User: What is the target, and where on it is the site?

Advisor: It is a DUF3168 domain-containing protein from Bacteroidales, possibly just one domain of it. The site covers a face of β-strands, with a neighbouring helix and loops.

User: Here is the target sequence: MINLLQYREYWEGVGRRVDSITEVLPVTIDEQMGKKIQSLPANSVNLFVFPPLAESDAKNVDNFKEVNKCVVFVMAKYDPQRRSSFDVLEQTQPIIDEVKSILLNDQRAGCPVMRVEVDSIDTAPETELYGRFAGWSIAFKVTSY

And the starting design, a 79-residue minibinder: SKPAKSYFRILERYKNYGLSIAFFLLLLLLEHKEEFGDDFIEEYVDEAVKAFDEFKKENPDVSEEVIKNFNEIVERLRQ

Computed backbone of the complex, before any changes:
Amino acid sequence: MINLLQYREYWEGVGRRVDSITEVLPVTIDEQMGKKIQSLPANSVNLFVFPPLAESDAKNVDNFKEVNKCVVFVMAKYDPQRRSSFDVLEQTQPIIDEVKSILLNDQRAGCPVMRVEVDSIDTAPETELYGRFAGWSIAFKVTSY
Amino acid sequence: SKPAKSYFRILERYKNYGLSIAFFLLLLLLEHKEEFGDDFIEEYVDEAVKAFDEFKKENPDVSEEVIKNFNEIVERLRQ
Repeated sequence: MINLLQYREYWEGVGRRVDSITEVLPVTIDEQMGKKIQSLPANSVNLFVFPPLAESDAKNVDNFKEVNKCVVFVMAKYDPQRRSSFDVLEQTQPIIDEVKSILLNDQRAGCPVMRVEVDSIDTAPETELYGRFAGWSIAFKVTSY
Repeated sequence: SKPAKSYFRILERYKNYGLSIAFFLLLLLLEHKEEFGDDFIEEYVDEAVKAFDEFKKENPDVSEEVIKNFNEIVERLRQ
């Protein structure tokens, strides 16, 4: 499977290369994460990084490989009484486009962290039931040996 | 209702990418639950529990840590 430390460091690097991203957050499902989400500044643009889910894609031990199912979210914290979620989608679309461009350019350059299956890349709007967050997700698959 | 359908739709979209995404939605909801009202939250939580129960039936190897974390978020939402 993908090395989780290298994966986190990769996305932290993406966040530094995209000026509009204010914070990169590895997602954990605990009280500390809930407190962190609550403390995020108004109008912050957050890159949420989920741990990959690795599934075997091998018929025997001698040809073992895994498909890693990956997702990241670029989510702006906003006031829904002042802005529509659609306005936030418009604001964040150039940001997710820049993130995707970086991902693809790194693949062309031979990314040492992961080999992305480019035809697996799905970008989706994220607006329902996110409370004071809206933005975009990128879901993709990575083969590892 | 609409809240229940929205949670099922998101769970279905991401179920194969890991449960952390479904639980993350519950964390975001918890931080803003007052904005949705008690009736909305109660209905949402009830449907989330149903969806998670179906997931556990389909995935009997789900860890006790995952179950514990889900139950803790649900408890906080019901308060």

How are changes to the binder judged?

Advisor: Each candidate is compared with the template, the best design so far. All structures and outcomes are computed, and none has been checked by experiment. The first template is the starting design, which the prediction cannot place reliably on the target.

User: What does E31→Q do in the binder's helix 2?

Advisor: The modelled interface improves, and this candidate becomes the template. The binder now takes a defined position, with Q31 against the target's Q38. Glutamine keeps glutamate's length without its charge, which may suit a target region carrying the acidic D30 and E31.

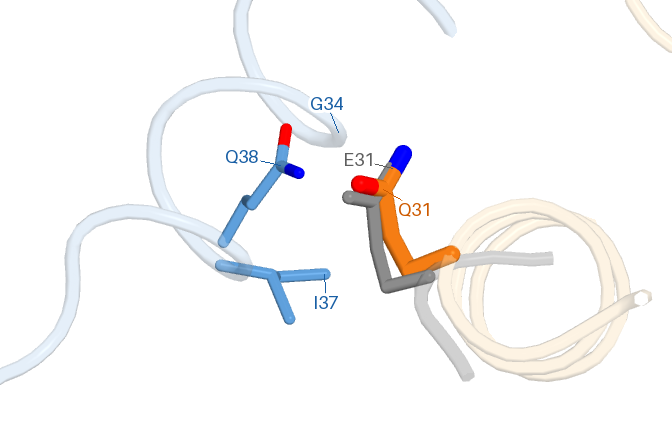
The binder's E31→Q near target G34, I37 and Q38, with the old side chain gray, the new one orange and target residues blue. Dashes in these pictures mark polar contacts in a single prediction; the discussion ignores those that don't recur across predictions.

User: What about Y7→L + G18→M + F23→I?

Advisor: Predicted affinity falls, and the binder's placement becomes uncertain. In the template, Y7 in helix 1 lies against target L129 and Y130, loop residue G18 grazes target L53, and F23 in helix 2 rests on target I29. Two aromatic rings go and a flexible glycine gains bulk, so any of these could be responsible.

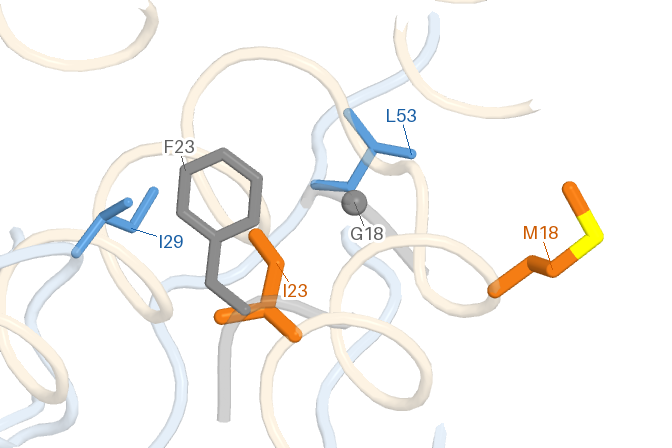
G18→M and F23→I overlaid on the template's pose, with target I29 and L53.

User: And G18→R + F23→W + R76→Y?

Advisor: That set is predicted to impair binding severely, leaving no dependable pose. Larger side chains replace G18 beside target L53 and F23 on target I29, while helix 4 loses an arginine that brushes the target's acidic E31. Crowding is plausible, though unproven.

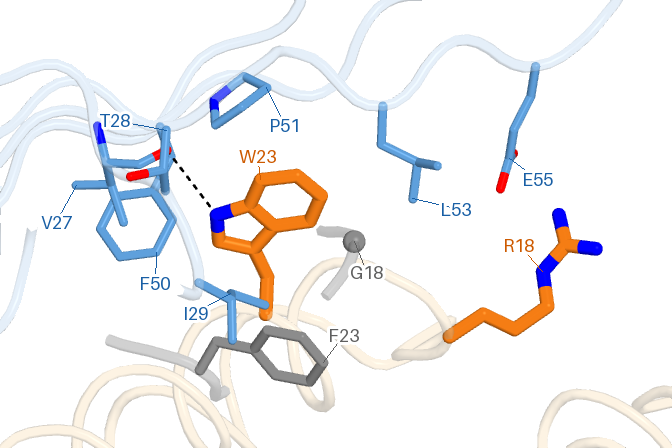
F23→W and G18→R, with target residues including I29, F50 and L53.

User: How does Y17→I + L19→I + L25→V fare?

Advisor: The modelled interface deteriorates, and the binder no longer settles in one place. Its loop residue Y17 normally covers target K69, C70, V71 and A139. In helix 2, L19 just reaches target I29, and L25 leans on target L129 and Y130. The replacements stay hydrophobic but are β-branched, so they may fit these surfaces poorly and weaken the helix.

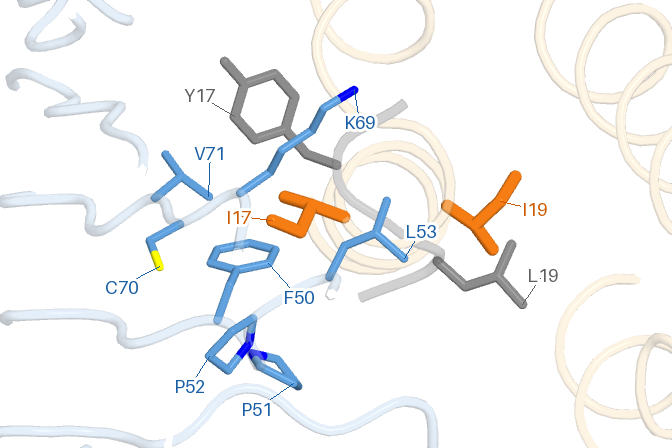
Y17→I and L19→I, with target residues including F50, K69, C70 and V71.

User: What happens with Y17→N alone?

Advisor: Predicted affinity falls sharply, and the pose is lost. This isolates the binder's position 17. A small polar amide probably cannot replace a broad ring lying across target V71, A139 and their neighbours.

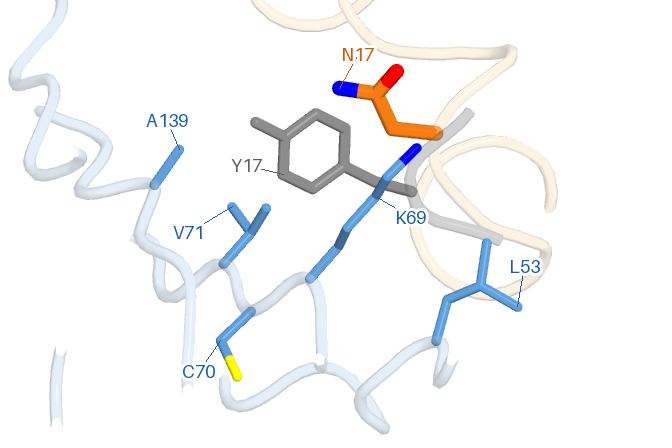
Y17→N overlaid on the template's pose, with target K69, C70, V71 and A139.

User: And Y17→D + R76→K?

Advisor: The modelled interface deteriorates badly, with no reliable placement. Aspartate could in principle pair with target K69, but it gives up the ring, while lysine preserves the binder's positive charge near target E31. Isoleucine, asparagine and aspartate at 17 all accompany losses, suggesting that this patch needs a large, flat side chain.

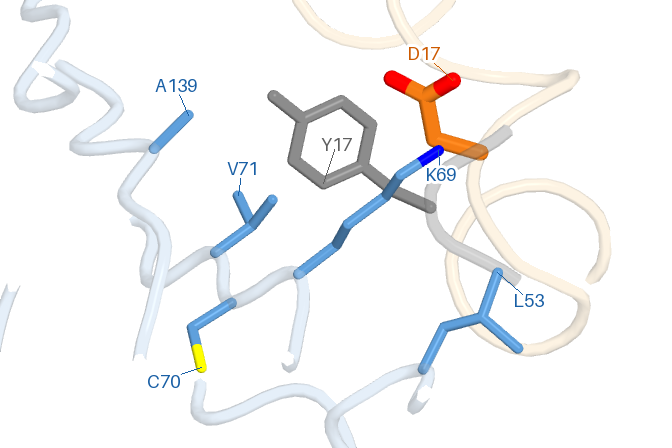
Y17→D overlaid on the template's pose, with target K69, C70, V71 and A139.

User: What comes of P3→N + E35→Y + N69→Y?

Advisor: They are predicted to impair binding, and the pose becomes unclear. The binder's P3 has no lasting contact, but its E35 forms a salt bridge with target R132, and its N69, in helix 4, hydrogen-bonds to the backbone of target I29. Tyrosines at those positions sacrifice a charge pair and a compact polar contact, either of which might matter.

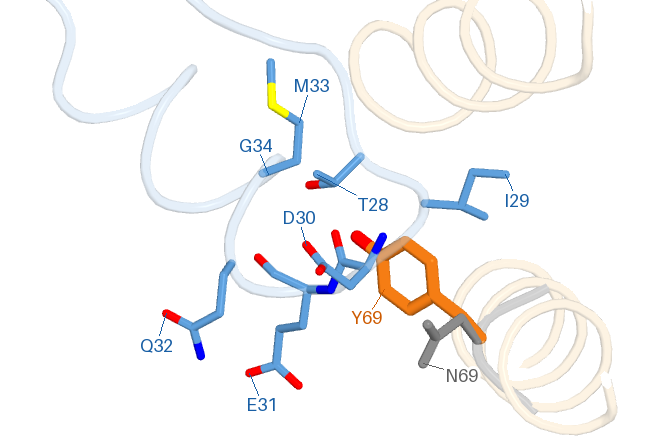
N69→Y overlaid on the template's pose, with target residues including T28, I29 and D30.

User: How about S20→W + N69→A?

Advisor: Predicted affinity drops, and the binder has no clear position. S20 in helix 2 sits against target F50, where tryptophan may be too large. Alanine also removes the amide that N69 presents to target I29 and D30, so the cause stays open.

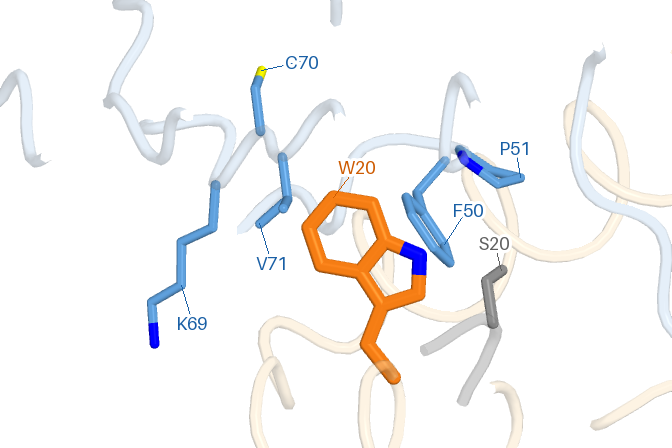
S20→W overlaid on the template's pose, with target residues including F50, P51 and V71.

User: What does S6→N do in helix 1?

Advisor: The modelled interface is essentially unchanged, so the template stays. Serine hydrogen-bonds to target E128, and asparagine bonds to that residue's backbone. Elsewhere, binder R13 gains a salt bridge with target D122 while binder N69 loses its bond to target I29, so gains and losses may cancel.

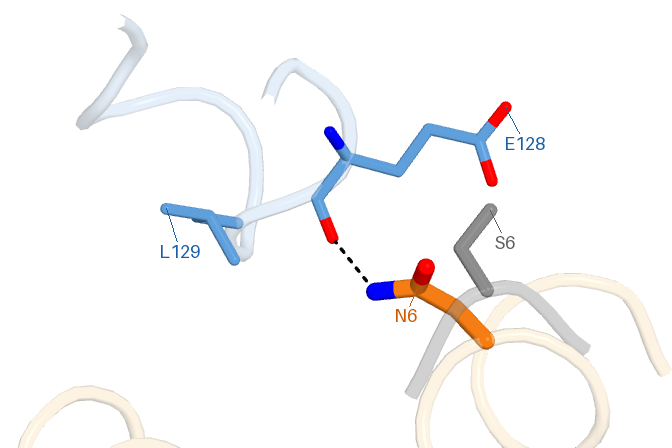
S6→N, with target E128 and L129.

User: And Y7→F, next door?

Advisor: Predicted affinity rises, making this the new template. Y7 lies against target L129 and Y130, yet F7 holds no steady contact. The gains appear along helix 1, where R9 and R13 form salt bridges with target E126 and D122, and S6 bonds to the backbone of target E128. Some contacts go, including that of binder F24 with target F73. Removing the hydroxyl may let the helix settle closer to these acidic residues.

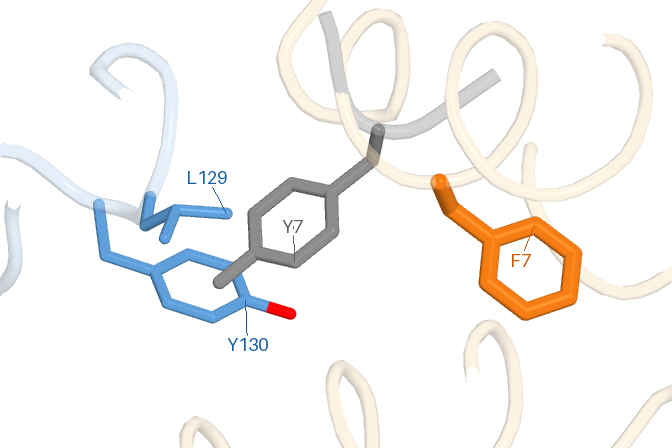
Y7→F, with target L129 and Y130.

User: What is the result of S6→D + L29→Y + E35→F?

Advisor: The modelled interface deteriorates greatly, and no trustworthy pose remains. Aspartate at the binder's position 6 would face the like charge of target E128. The candidate also enlarges L29, which touches target Y130, and removes the E35 salt bridge to target R132. Each is a plausible cost.

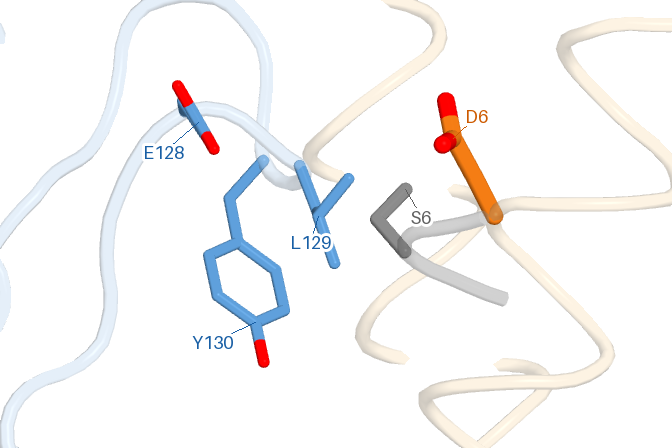
S6→D, with target E128, L129 and Y130.

User: And N16→W + L28→V + E35→Q?

Advisor: Predicted affinity plunges, and the placement is again uncertain. The binder's L28 nestles among target I37, Y130 and F133, a hydrophobic pocket that valine may underfill. Tryptophan adds bulk where the backbone of N16 bonds to target K69, and glutamine removes the charge facing target R132.

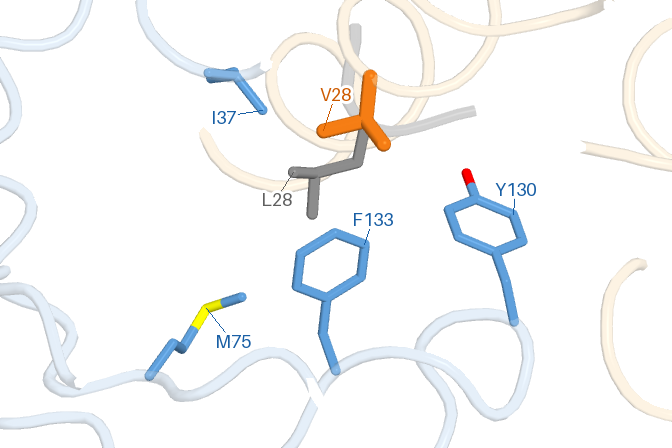
L28→V overlaid on the template's pose, with target I37, M75, Y130 and F133.

User: What about L29→D + H32→Q + E35→Q, all in helix 2?

Advisor: This combination is predicted to impair binding heavily, without a settled pose. Aspartate puts a charge where leucine meets the ring of target Y130. The binder also gives up H32, which hydrogen-bonds to target K77 and touches target F133, along with the E35 salt bridge. Every candidate that replaces E35 fares worse, but each carries other changes too.

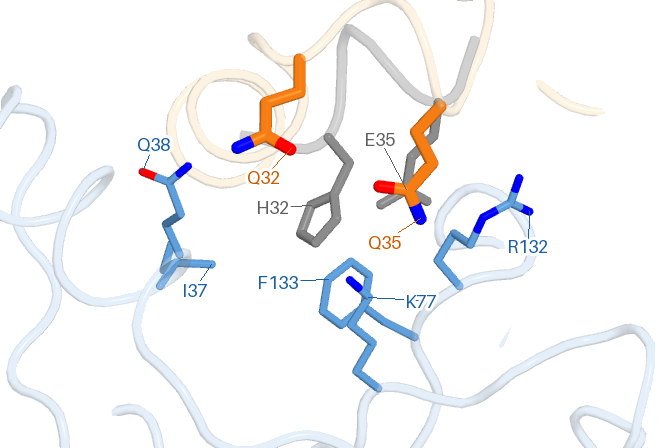
E35→Q and H32→Q overlaid on the template's pose, with target K77, R132 and F133.

User: How does Y14→L + L25→F turn out?

Advisor: The modelled interface deteriorates steeply, and the binder cannot be placed with confidence. Y14 in helix 1 rests its ring on target V71 and F73 and hydrogen-bonds to target E126 and S137, bonds a leucine side chain cannot make. Phenylalanine at 25 may also crowd target L129 and Y130.

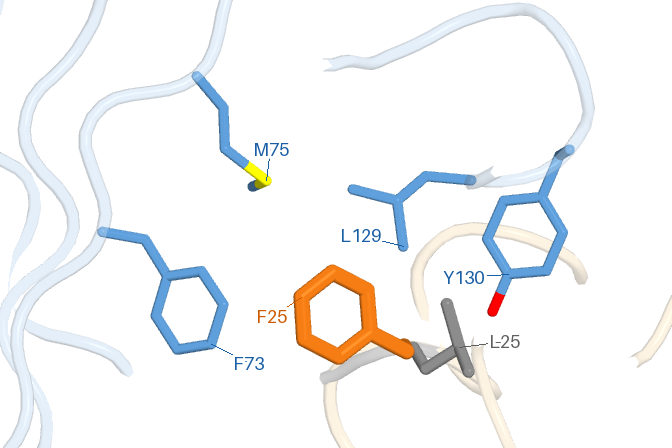
L25→F, with target F73, M75, L129 and Y130.

User: What do F8→R + H32→Q do?

Advisor: Predicted affinity rises substantially, and both changes enter the template. The contacts do not explain it. Neither residue at the binder's position 8 steadily touches the target, and Q32 trades the histidine's bond to target K77 for glancing contact with target Y130, R132 and F133. Arginine might favor the binder's fold or complement the acidic target, but neither change is tested alone. H32→Q also appears in the candidate with L29→D and E35→Q, which shows how a poor combination can hide a usable change.

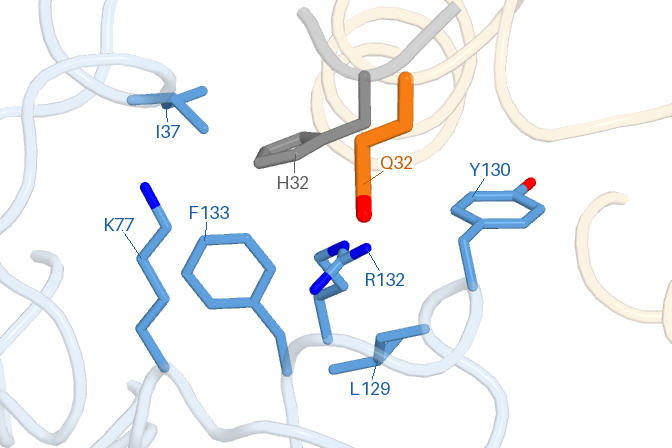
H32→Q, with target residues including K77, Y130, R132 and F133.

User: And F23→Y + Q32→D + V66→T?

Advisor: The modelled interface deteriorates markedly, despite new contacts. Binder Y23 hydrogen-bonds to the backbone of target D30, binder D32 pairs with target R132, and T66 in helix 4 reaches target I29. Meanwhile, the binder loses the R9 salt bridge to target E126, the N16 backbone bond to target K69 and the I21 contact with target F73. Gains at the edge may come at the expense of fit on the strands.

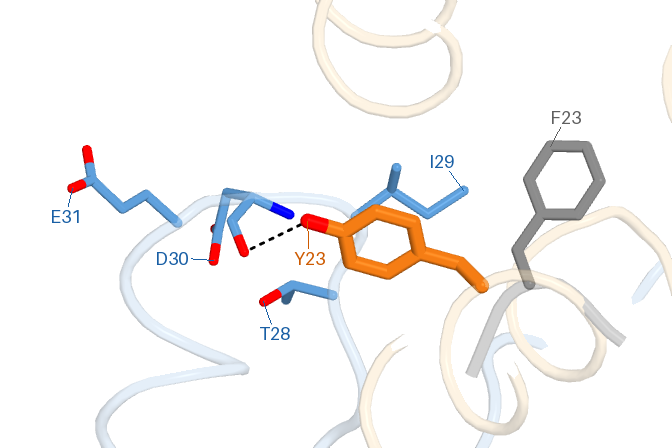
F23→Y, with target T28, I29, D30 and E31.

User: What happens with S6→N + I10→M + I21→P?

Advisor: Together they are predicted to improve binding, and the template takes all three. N6 bonds to the backbone of target T127 and E128, which serine only skirts in the previous template. M10 reaches target F73, whereas isoleucine merely brushes target E126. P21 keeps the contacts of I21 with target F50, V71 and F73, and sits early in helix 2, where proline is often tolerated. Binder S20, F24 and L28 also gain contacts, suggesting a snugger fit, though no single change can claim the credit.

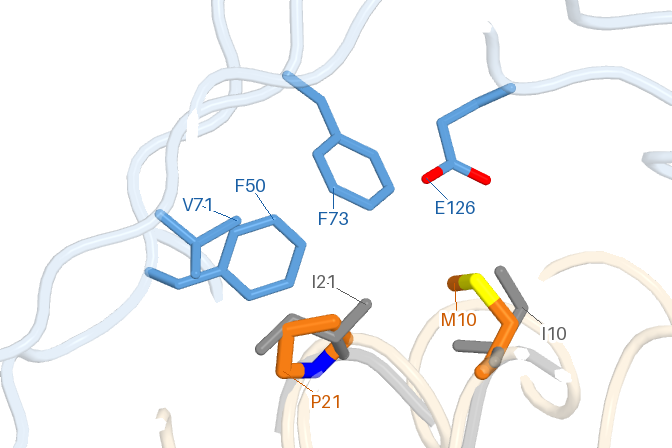
I21→P and I10→M, with target F50, V71, F73 and E126.

User: What about P3→A, near the binder's N-terminus?

Advisor: Predicted affinity falls, so proline stays. P3 has no persistent target contact, and alanine only grazes target Y130. That hardly explains the loss, although proline's rigidity may help organize the approach to helix 1.

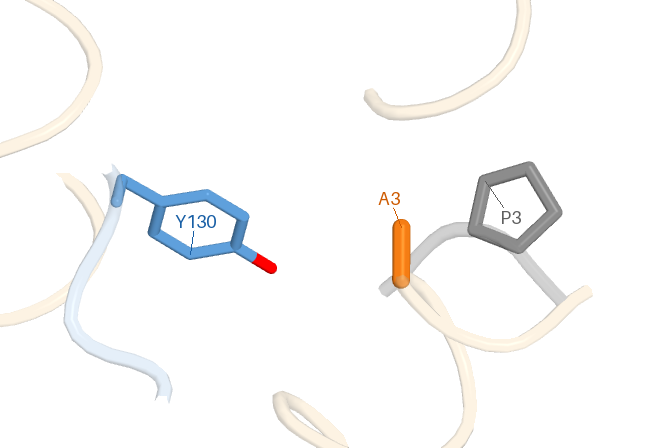
P3→A, with target Y130.

User: And N16→G, in the loop after helix 1?

Advisor: Predicted affinity holds about level, and the template is kept. Both residues touch target L53 and K69 only lightly, so the side chain seems to contribute little. Binder Y14 gains contact with target E126 and S137, while binder P21 loses contact with target V71 and F73.

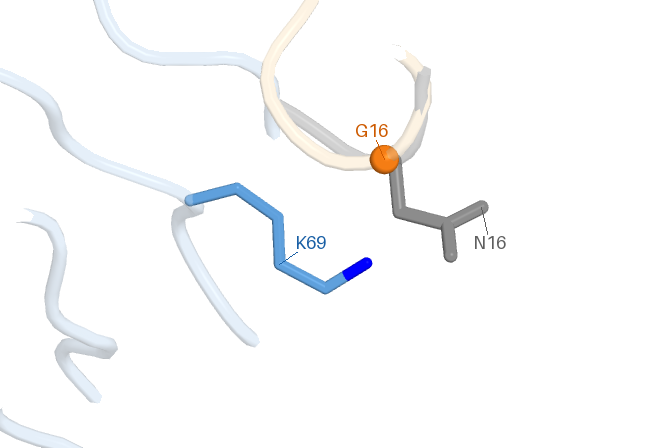
N16→G, with target K69.

User: Which design is best overall?

Advisor: It is the one carrying S6→N + Y7→F + F8→R + I10→M + I21→P + E31→Q + H32→Q. Its modelled interface is far better than the starting design's, and is predicted with confidence.

Its sequence is: SKPAKNFRRMLERYKNYGLSPAFFLLLLLLQQKEEFGDDFIEEYVDEAVKAFDEFKKENPDVSEEVIKNFNEIVERLRQ

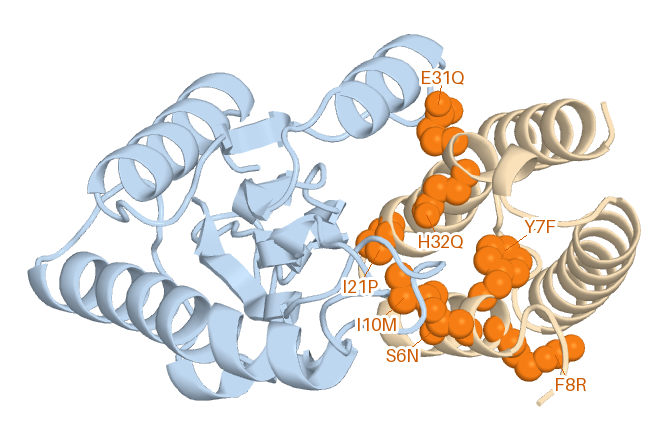
The final complex, with the target pale blue, the binder pale orange and side chains that differ from the start as orange spheres.

User: So what does this target want from a binder?

Advisor: The predictions favor a hydrophobic centre with well-matched polar edges. On the target's strands, they favor a broad ring at binder position 17 over K69, V71 and A139, the contact best supported by a single change. Binder M10, Y14, P21 and F24 gather around target F73, with Y14 also hydrogen-bonding to target E126 and S137. Leucines at binder positions 25, 28 and 29 surround target Y130, while binder F23 and I73 meet target I29.

At the edges, the favored design sets arginines 9 and 13 against the target's acidic E126 and D122, a neutral hydrogen-bonding residue at 6 beside target E128, and glutamate 35 opposite target R132. Single changes also support glutamine over glutamate at 31, phenylalanine over tyrosine at 7, and proline over alanine at 3.

The predictions argue most clearly against a small polar residue at binder position 17. More tentatively, since these changes come in groups, they disfavor aspartate at 6, 29 or 32, added bulk at 18, 20 or 23, resizing the helix 2 leucines, and giving up Y14 or E35.